# Minibinder variants against a bacterial ABM domain-containing protein

The target is a bacterial ABM domain-containing protein.

Target sequence: MILELARIDIKESTNAEFEAALEKAKGVISQAKGFQKISVKKCIEQANRYILLIEWDTLEDHTIGFRESELFKEWRALIGPFFLEPPLVQHYI

Starting binder sequence: SEEEEAEAEIREKYGGSPAFRKFQRAVDRYLRRNLRELAGSEDAASQMREIVAFTFERYLGEPPTKREVKALARLFRRRLEELAEEAAR

Here is the predicted structure of the unmutated complex.
């Protein structure tokens, strides 16, 4: 099991729309091979900052399998329009 | 080399573009802000392609081609290594 942590800063005043899009996006990523779980946390101090905590069977399931898939294109189409900058991604064991 | 040819094509296609220069500066700024998190990452190649593709589309209005993403990601991975080496001195 590998934990992905993704820091996402969104455009100002788009929280409700982003959260709605993210709920749809959860249905997309849940179909990915090796996906286990997703949790979403909103930063208290910065209203436009979220972290995604995503559990994968292996690192490669995320970094190769999902990222090169049609599911990833759907995922990015749903939530990518809200990003201020590319998500910063790190992986934990 | 194929890599040098792809890089030369990018310079020829975008060399006079103010939008492309803004893209380059935006990626460089992102790398500098997140240097510790990105340097030595097991996911560096994949993450760099995403950074390039997102930022390129934002500033140039269209997604880069697959060939362009590959070349630009290699250029910026090299840049990241340079930045990391400078920080280690």
């Amino acid at each position: 099991m590998i934990l992905e942590l993704a820091r996402i800063d969104i455009k100002e005043s788009t929280n409700a729309e982003f959260e709605a899009a993210l709920e749809k996006a959860k249905g997309v990523i849940s179909q990915a091979k090796g996906f286990q779980k997703i949790s979403v946390k909103k930063c208290i101090e910065q209203a436009n900052r979220y972290i995604l905590l995503i559990e994968w069977d292996t690192l490669e399931d995320h970094t190769i399998g999902f990222r090169e898939s049609e599911l990833f294109k759907e995922w990015r189409a749903l939530i990518g329009p809200f990003f201020l900058e590319p998500p910063l991604v790190q992986h934990y064991i | 080399s194929e890599e040098e040819e792809a890089e030369a094509e990018i310079r020829e296609k975008y060399g006079g573009s103010p939008a492309f220069r803004k893209f380059q500066r935006a990626v460089d700024r992102y790398l500098r802000r997140n240097l510790r998190e990105l340097a030595g990452s097991e996911d560096a190649a994949s993450q760099m392609r995403e950074i390039v593709a997102f930022t390129f589309e934002r500033y140039l209005g269209e997604p880069p081609t697959k060939r362009e993403v590959k070349a630009l990601a290699r250029l910026f991975r090299r840049r990241l290594e340079e930045l990391a080496e400078e920080a280690a001195r």

All structures and binding effects described here are computed predictions, and none has been measured.

## Helix 2 and the polar contacts of helix 3

The first variant, F20Q, replaces Phe20 in the binder's helix 2, a residue with no consistent contact with the target. With this mutation, predicted binding is comparable to that of the starting design, which remains the best design so far. Gln20 also stays clear of the target, which probably explains why an aromatic and a polar side chain serve about equally here.

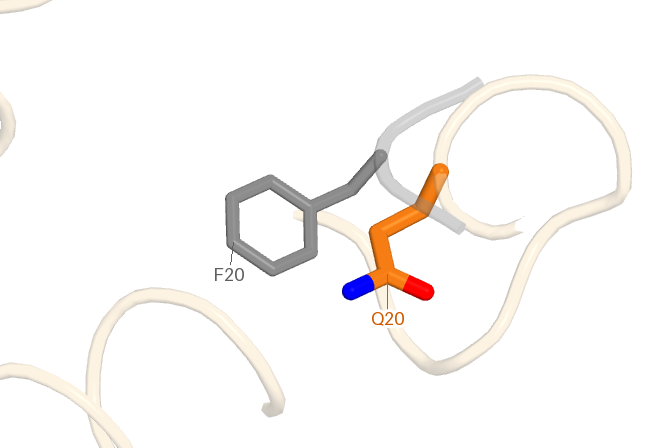
Close-up of F20Q, with the old side chain in gray and the new one in orange; target residues, blue in the close-ups, are too distant to be drawn here. These views use one predicted model apiece and draw its polar contacts as dashes; the text follows the consensus of the predictions, so the two can differ.

Q47F changes Gln47 in the binder's helix 3, which lies against the target's Val89 and hydrogen-bonds to its backbone. If tested, this variant should come out behind the best design so far. Phe47 spreads over the target's Pro87, Leu88 and Val89 but cannot form the hydrogen bond. The added nonpolar contact apparently does not compensate for losing a polar partner for the target's strand.

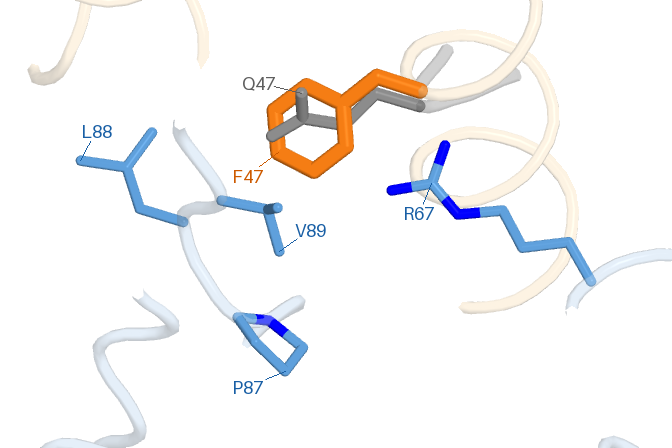
Close-up of Q47F with the target's Arg67, Pro87, Leu88 and Val89.

E50R reverses the charge of the binder's Glu50, also in helix 3, which touches the target's Phe72 and forms a salt bridge with its Arg76. Predicted binding is weaker than for the best design so far. Arg50 loses both contacts and settles against the target's Arg67, bringing two positive charges together. Repulsion in this arginine-rich area is the likely cost, and a new backbone hydrogen bond between the binder's Glu37 and the target's Gln90 does not offset it.

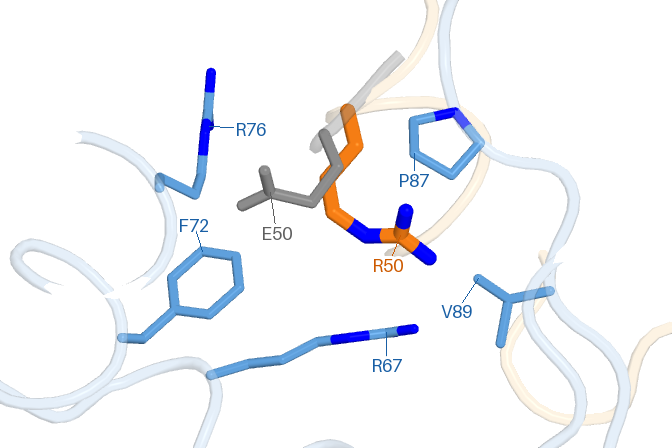
Close-up of E50R with the target's Arg67, Phe72, Arg76, Pro87 and Val89.

S46L replaces Ser46 of the binder's helix 3, which hydrogen-bonds to the target's Arg67 and to the backbone of its Thr63. According to the prediction, this variant binds worse than the best design so far. Leu46 rests against Arg67 but forms neither hydrogen bond. The binder's Glu50 gains a salt bridge with Arg67, while its Asp43 loses touch with the target's His91. The small serine hydroxyl seems to be worth more here than a larger nonpolar surface.

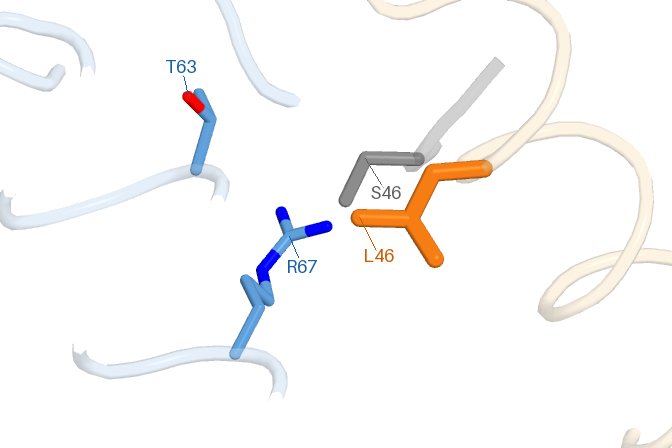
Close-up of S46L with the target's Thr63 and Arg67.

## Contacts around the target's Glu85, Arg67 and Arg76

Y30N alters Tyr30 in the binder's helix 2, which lies over the target's Glu85 and Pro86 and hydrogen-bonds to the backbone of Pro86 and Pro87. If this mutation is made, binding is likely to be much poorer than for the best design so far. Asn30 only grazes Glu85 and Pro86, and the binder's Phe54 loses contact with the target's Leu84. Asparagine is probably too short to replace a residue that both covers this loop and reaches its backbone.

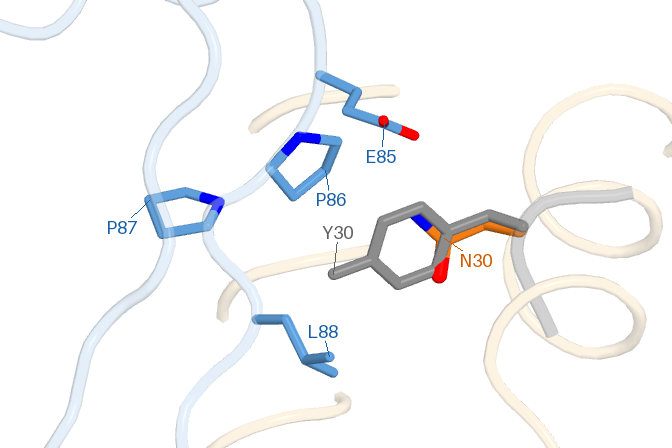
Close-up of Y30N with the target's Glu85, Pro86, Pro87 and Leu88.

E50N+R58S changes two residues of the binder's helix 3: Glu50, which contacts the target's Phe72 and Arg76, and Arg58, which hydrogen-bonds to the backbone of the target's Leu84. This variant is expected to come out about level with the best design so far, and it is not carried forward. Asn50 makes only marginal contact with the target's Arg67, Phe72 and Arg76, and Ser58 makes none that persists. Neither original interaction appears essential, although the two effects cannot be separated. Position 50 seems to tolerate a neutral residue better than a positive one.

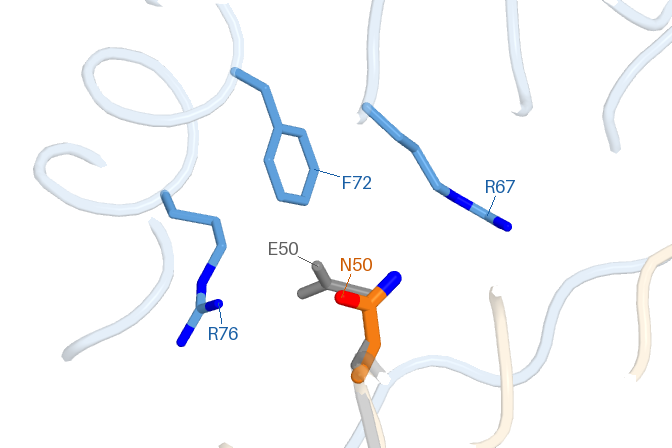
Close-up of E50N with the target's Arg67, Phe72 and Arg76.

R33K replaces Arg33 in the binder's helix 2, the salt-bridge partner of the target's Glu85. Predicted binding is about equivalent to that of the best design so far, so Arg33 stays. Lys33 forms the same salt bridge, suggesting that either long, positive side chain can fill this role.

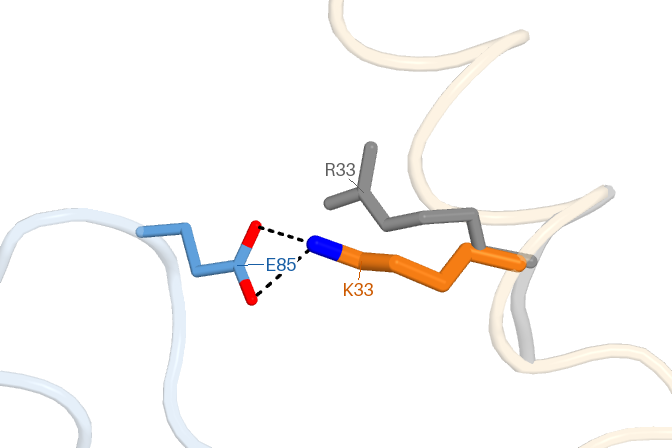
Close-up of R33K with the target's Glu85.

S46T adds a methyl group to the binder's Ser46, the hydrogen-bond partner of the target's Thr63 and Arg67. The prediction has this variant binding worse than the best design so far. Thr46 touches Arg67 but loses both hydrogen bonds despite retaining a hydroxyl. The binder's Glu50 gains a salt bridge with Arg67 and leaves the target's Phe72. The branched side chain may be unable to place its hydroxyl where serine does.

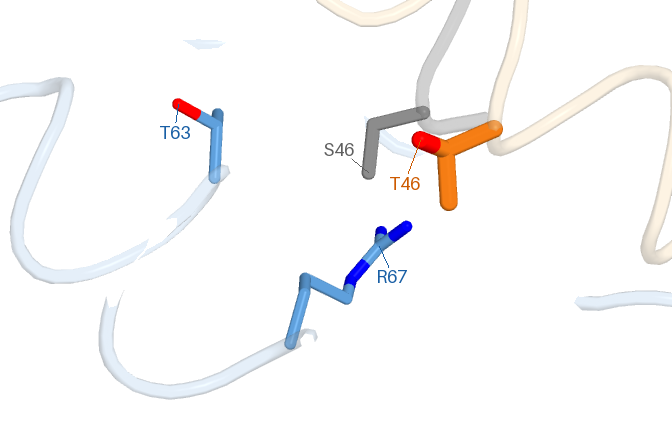
Close-up of S46T with the target's Thr63 and Arg67.

## The target's loop from Phe83 to Pro87

I51Y replaces Ile51 in the binder's helix 3, which sits against the target's Pro86. With this mutation, binding is likely to be far poorer than for the best design so far. The model gives no reliable placement of the complex, so no new contacts can be assigned. One possibility is that tyrosine is too bulky for the space beside Pro86.

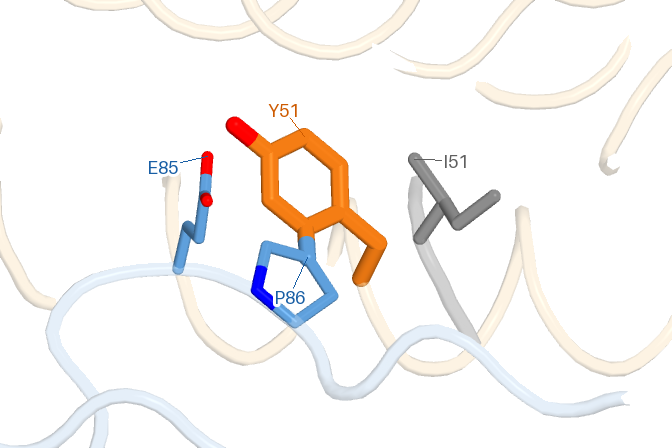
Close-up of I51Y with the target's Glu85 and Pro86.

F54W enlarges Phe54 in the binder's helix 3, which covers the target's Phe83, Leu84, Glu85 and Pro86. If tested, this variant should come out ahead, and it becomes the best design so far. Trp54 preserves those contacts and adds a hydrogen bond to the backbone of the target's Gly80. The indole ring offers an NH donor that phenylalanine lacks, so the gain probably comes from adding a polar anchor without giving up aromatic packing.

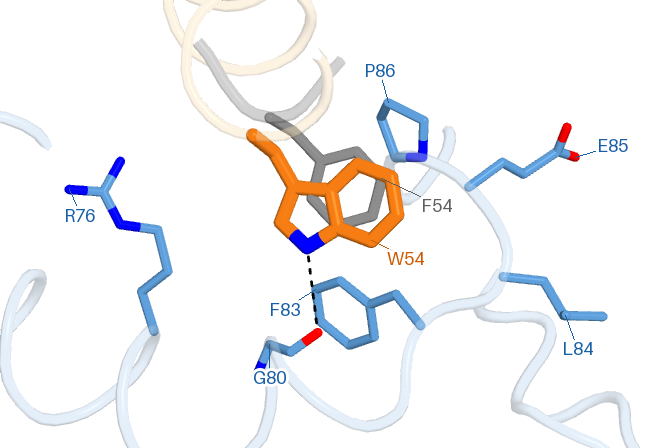
Close-up of F54W with the target's Arg76, Gly80, Phe83, Leu84, Glu85 and Pro86.

Y30M+S46N, made on the F54W design, replaces the binder's Tyr30, which contacts the target's loop from Glu85 to Pro87, and its Ser46, which bonds to the target's Thr63 and Arg67. Predicted binding is much weaker than for the best design so far. The modelled arrangement is too uncertain to show what either new residue touches. Both mutations remove a hydroxyl at a position already found to be sensitive, and either or both could be responsible.

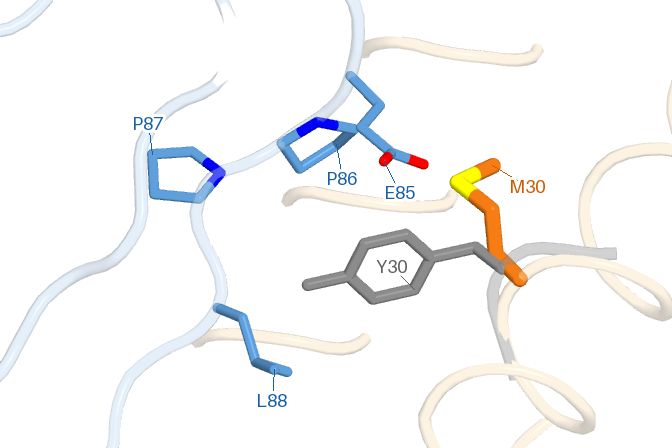
Close-up of Y30M with the target's Glu85, Pro86, Pro87 and Leu88.

## The basic patch around the target's Arg67

Q47E+E50D changes the binder's Gln47, which touches the target's Val89 and bonds to its backbone, and shortens the binder's Glu50, which contacts the target's Phe72 and Arg76. According to the prediction, this variant binds better than the best design so far, and both mutations are carried forward with F54W.

Glu47 gives up the backbone hydrogen bond but stays against Val89 and forms a salt bridge with the target's Arg67. Asp50 keeps the salt bridge with Arg76 and touches Arg67 in place of Phe72. The binder's Ser46 gains a backbone hydrogen bond with Arg67, while its Asp43 loses a salt bridge with Arg67 and its contact with the target's His91. The added negative charge and rearranged pairing plausibly suit the target's arginines, but neither mutation can be credited alone.

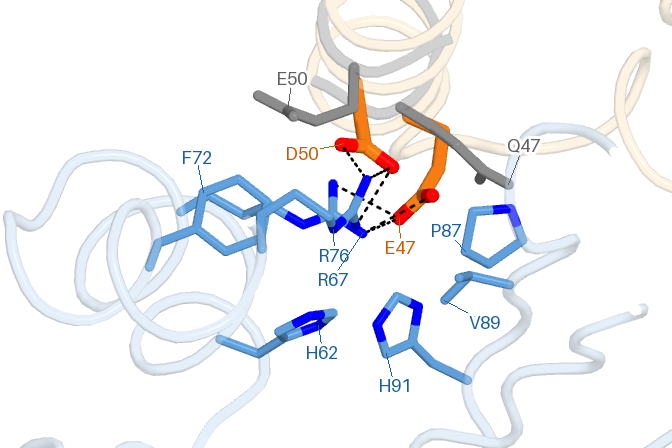
Close-up of Q47E+E50D with the target's His62, Arg67, Phe72, Arg76, Pro87, Val89 and His91.

D43T+E47I removes two acidic groups from the binder: that of Asp43, a loop residue touching the target's Thr63, and that of Glu47, which contacts the target's Arg67 and Val89. If these mutations are made, binding is likely to be much poorer than for the best design so far. Thr43 has no lasting contact with the target, and Ile47 lies against Arg67 and Val89 without a salt bridge. The binder's Asp50 picks up a salt bridge with Arg67, but its Ser46 loses a hydrogen bond to that residue. A depleted polar network around Arg67 is a reasonable explanation, with each mutation's share unknown.

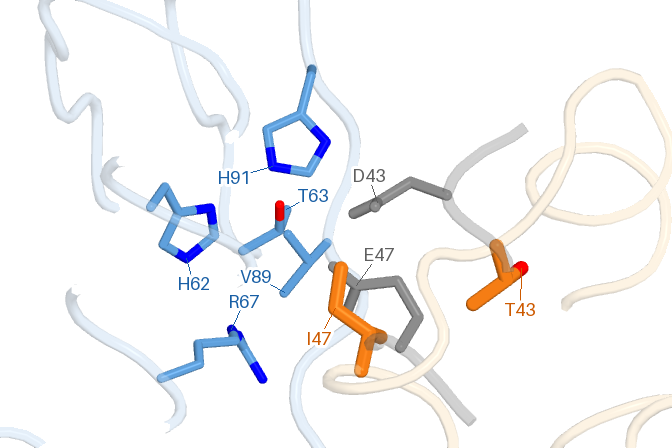
Close-up of D43T+E47I with the target's His62, Thr63, Arg67, Val89 and His91.

## Helix 3 against the target's Phe83 and Pro86

I51T puts a smaller, polar residue in place of the binder's Ile51, next to the target's Pro86. This variant is expected to fall behind the best design so far. Thr51 still touches Pro86, but the binder's Tyr30 loses its hydrogen bond to the Pro86 backbone, and its Trp54 loses contact with the target's Leu84. A backbone hydrogen bond appears between the binder's Glu37 and the target's Gln90. Together with I51Y, this suggests that isoleucine has the size and nonpolar character needed to seat the neighboring aromatic residues on the loop.

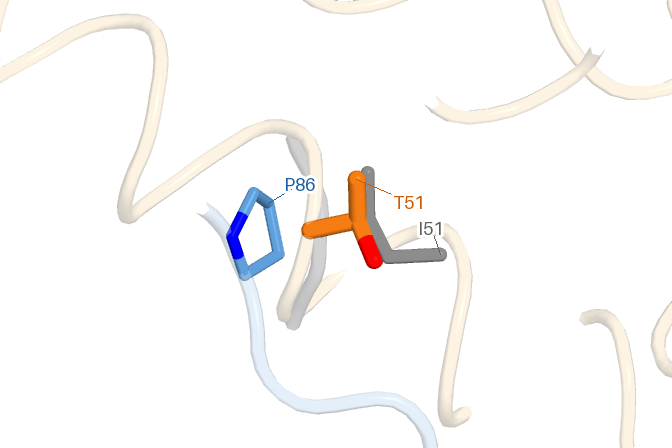
Close-up of I51T with the target's Pro86.

R58Y replaces the binder's Arg58, which at this stage hydrogen-bonds to the backbone of the target's Phe83. Predicted binding is roughly equivalent to that of the best design so far, and Arg58 is retained. Tyr58 forms no persistent contact with the target. As with the variant containing R58S, the hydrogen bond from this position appears to contribute little.

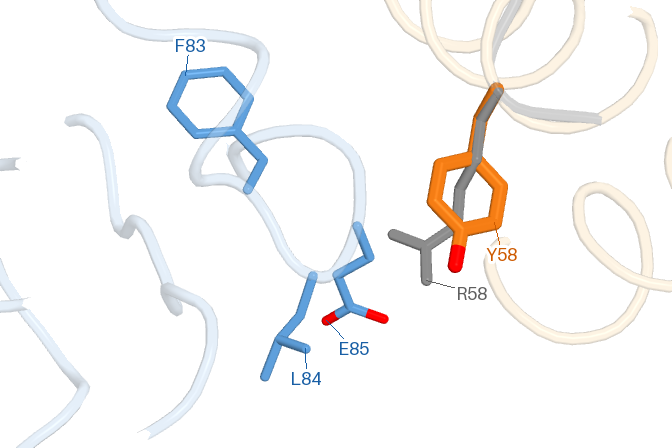
Close-up of R58Y with the target's Phe83, Leu84 and Glu85.

W54F+R58Y replaces the binder's Trp54, which covers the target's Phe83 to Pro86 and bonds to the backbone of Gly80, along with Arg58, the binder's link to the Phe83 backbone. According to the prediction, this variant binds far worse than the best design so far. Phe54 covers the same loop residues without the Gly80 hydrogen bond, Tyr58 again stays off the target, and the binder's Asp50 loses contact with the target's Arg67. Because R58Y alone changes little, the loss of tryptophan is the likely main cause, though removing both backbone bonds together may add to it.

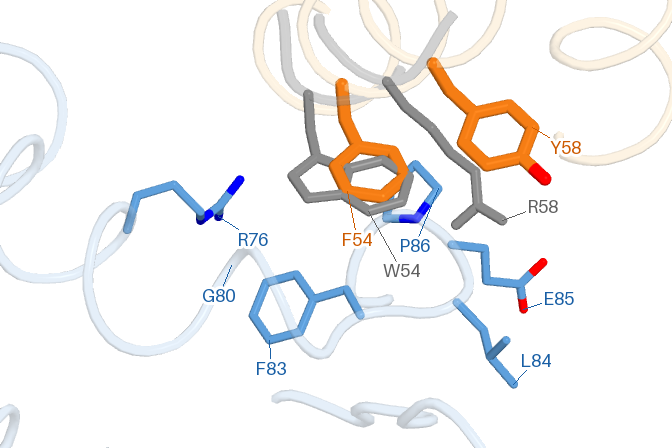
Close-up of W54F+R58Y with the target's Arg76, Gly80, Phe83, Leu84, Glu85 and Pro86.

## Contacts near the target's Arg7, Thr63 and Arg67

E37K+E47D reverses the charge of Glu37 in the binder's helix 2, which lies against the target's Leu88 and Gln90, and shortens the binder's Glu47, which contacts the target's Arg67 and Val89. With these mutations, binding is likely to be far poorer than for the best design so far. Lys37 keeps the contacts with Leu88 and Gln90 but brings a positive charge near the target's Arg7. Asp47 retains the salt bridge but no longer reaches Val89, and the binder's Asp50 loses contact with Arg67. Charge repulsion and reduced packing could both contribute, and this variant does not distinguish them.

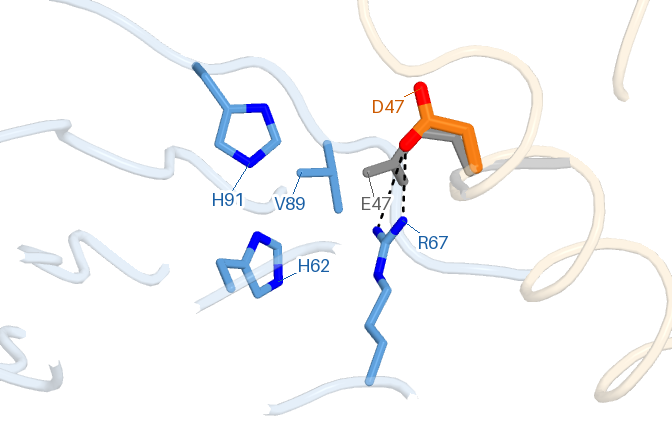
Close-up of E47D with the target's His62, Arg67, Val89 and His91.

S46Q lengthens the binder's Ser46, which hydrogen-bonds to the target's Thr63 backbone and engages the target's Arg67 through both side-chain and backbone hydrogen bonds. If tested, this variant should come out far behind the best design so far. Gln46 only brushes Thr63 and Arg67, and the binder's Asp50 again loses contact with Arg67. Polarity alone seems insufficient: since leucine and threonine are also unfavorable, the site probably needs a very small side chain with a precisely placed hydroxyl.

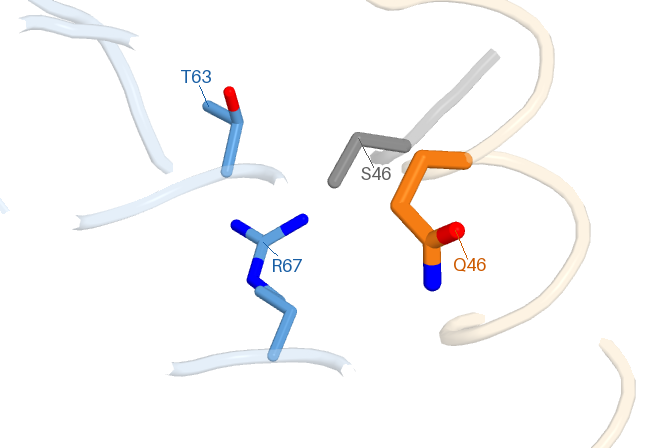
Close-up of S46Q with the target's Thr63 and Arg67.

## The resulting design and the target's preferences

The best design overall carries Q47E+E50D+F54W. It is predicted to bind far better than the starting design, and its interface is modelled with confidence.

Final binder sequence: SEEEEAEAEIREKYGGSPAFRKFQRAVDRYLRRNLRELAGSEDAASEMRDIVAWTFERYLGEPPTKREVKALARLFRRRLEELAEEAAR

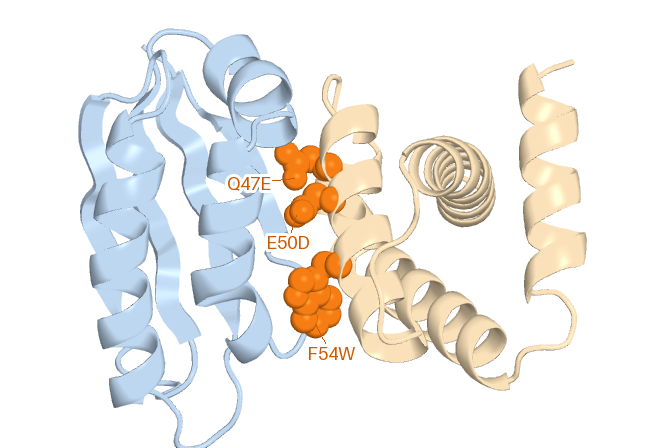
The whole final complex, with the target in pale blue, the binder in pale orange and the side chains that differ from the starting design as orange spheres.

Along the target's loop from Phe83 to Pro87, the predictions favor aromatic residues that also hydrogen-bond to the backbone. On the binder, these are Tyr30, reaching the target's Pro86 and Pro87, and Trp54, reaching its Gly80. A medium-sized nonpolar residue, Ile51, completes the binder's packing around Pro86.

Around the target's Arg67 and Arg76, the predictions favor serine at binder position 46 and the acidic pair Glu47 and Asp50, with the glutamate long enough to touch the target's Val89 as well. Either arginine or lysine at binder position 33 pairs with the target's Glu85, and positions 20 and 58 tolerate the substitutions tried. The binder's Asn34 and Leu38 contact the target's Leu88, and Asn34 also bonds to its Arg7, but neither position is varied here.

The predictions disfavor larger residues at binder position 46, a short residue at 30, bulky or polar residues at 51, phenylalanine at 47 and a positive charge at 50. Evidence from paired mutations also argues, less directly, against a positive charge near the target's Arg7 and against removing the acidic groups at binder positions 43 and 47.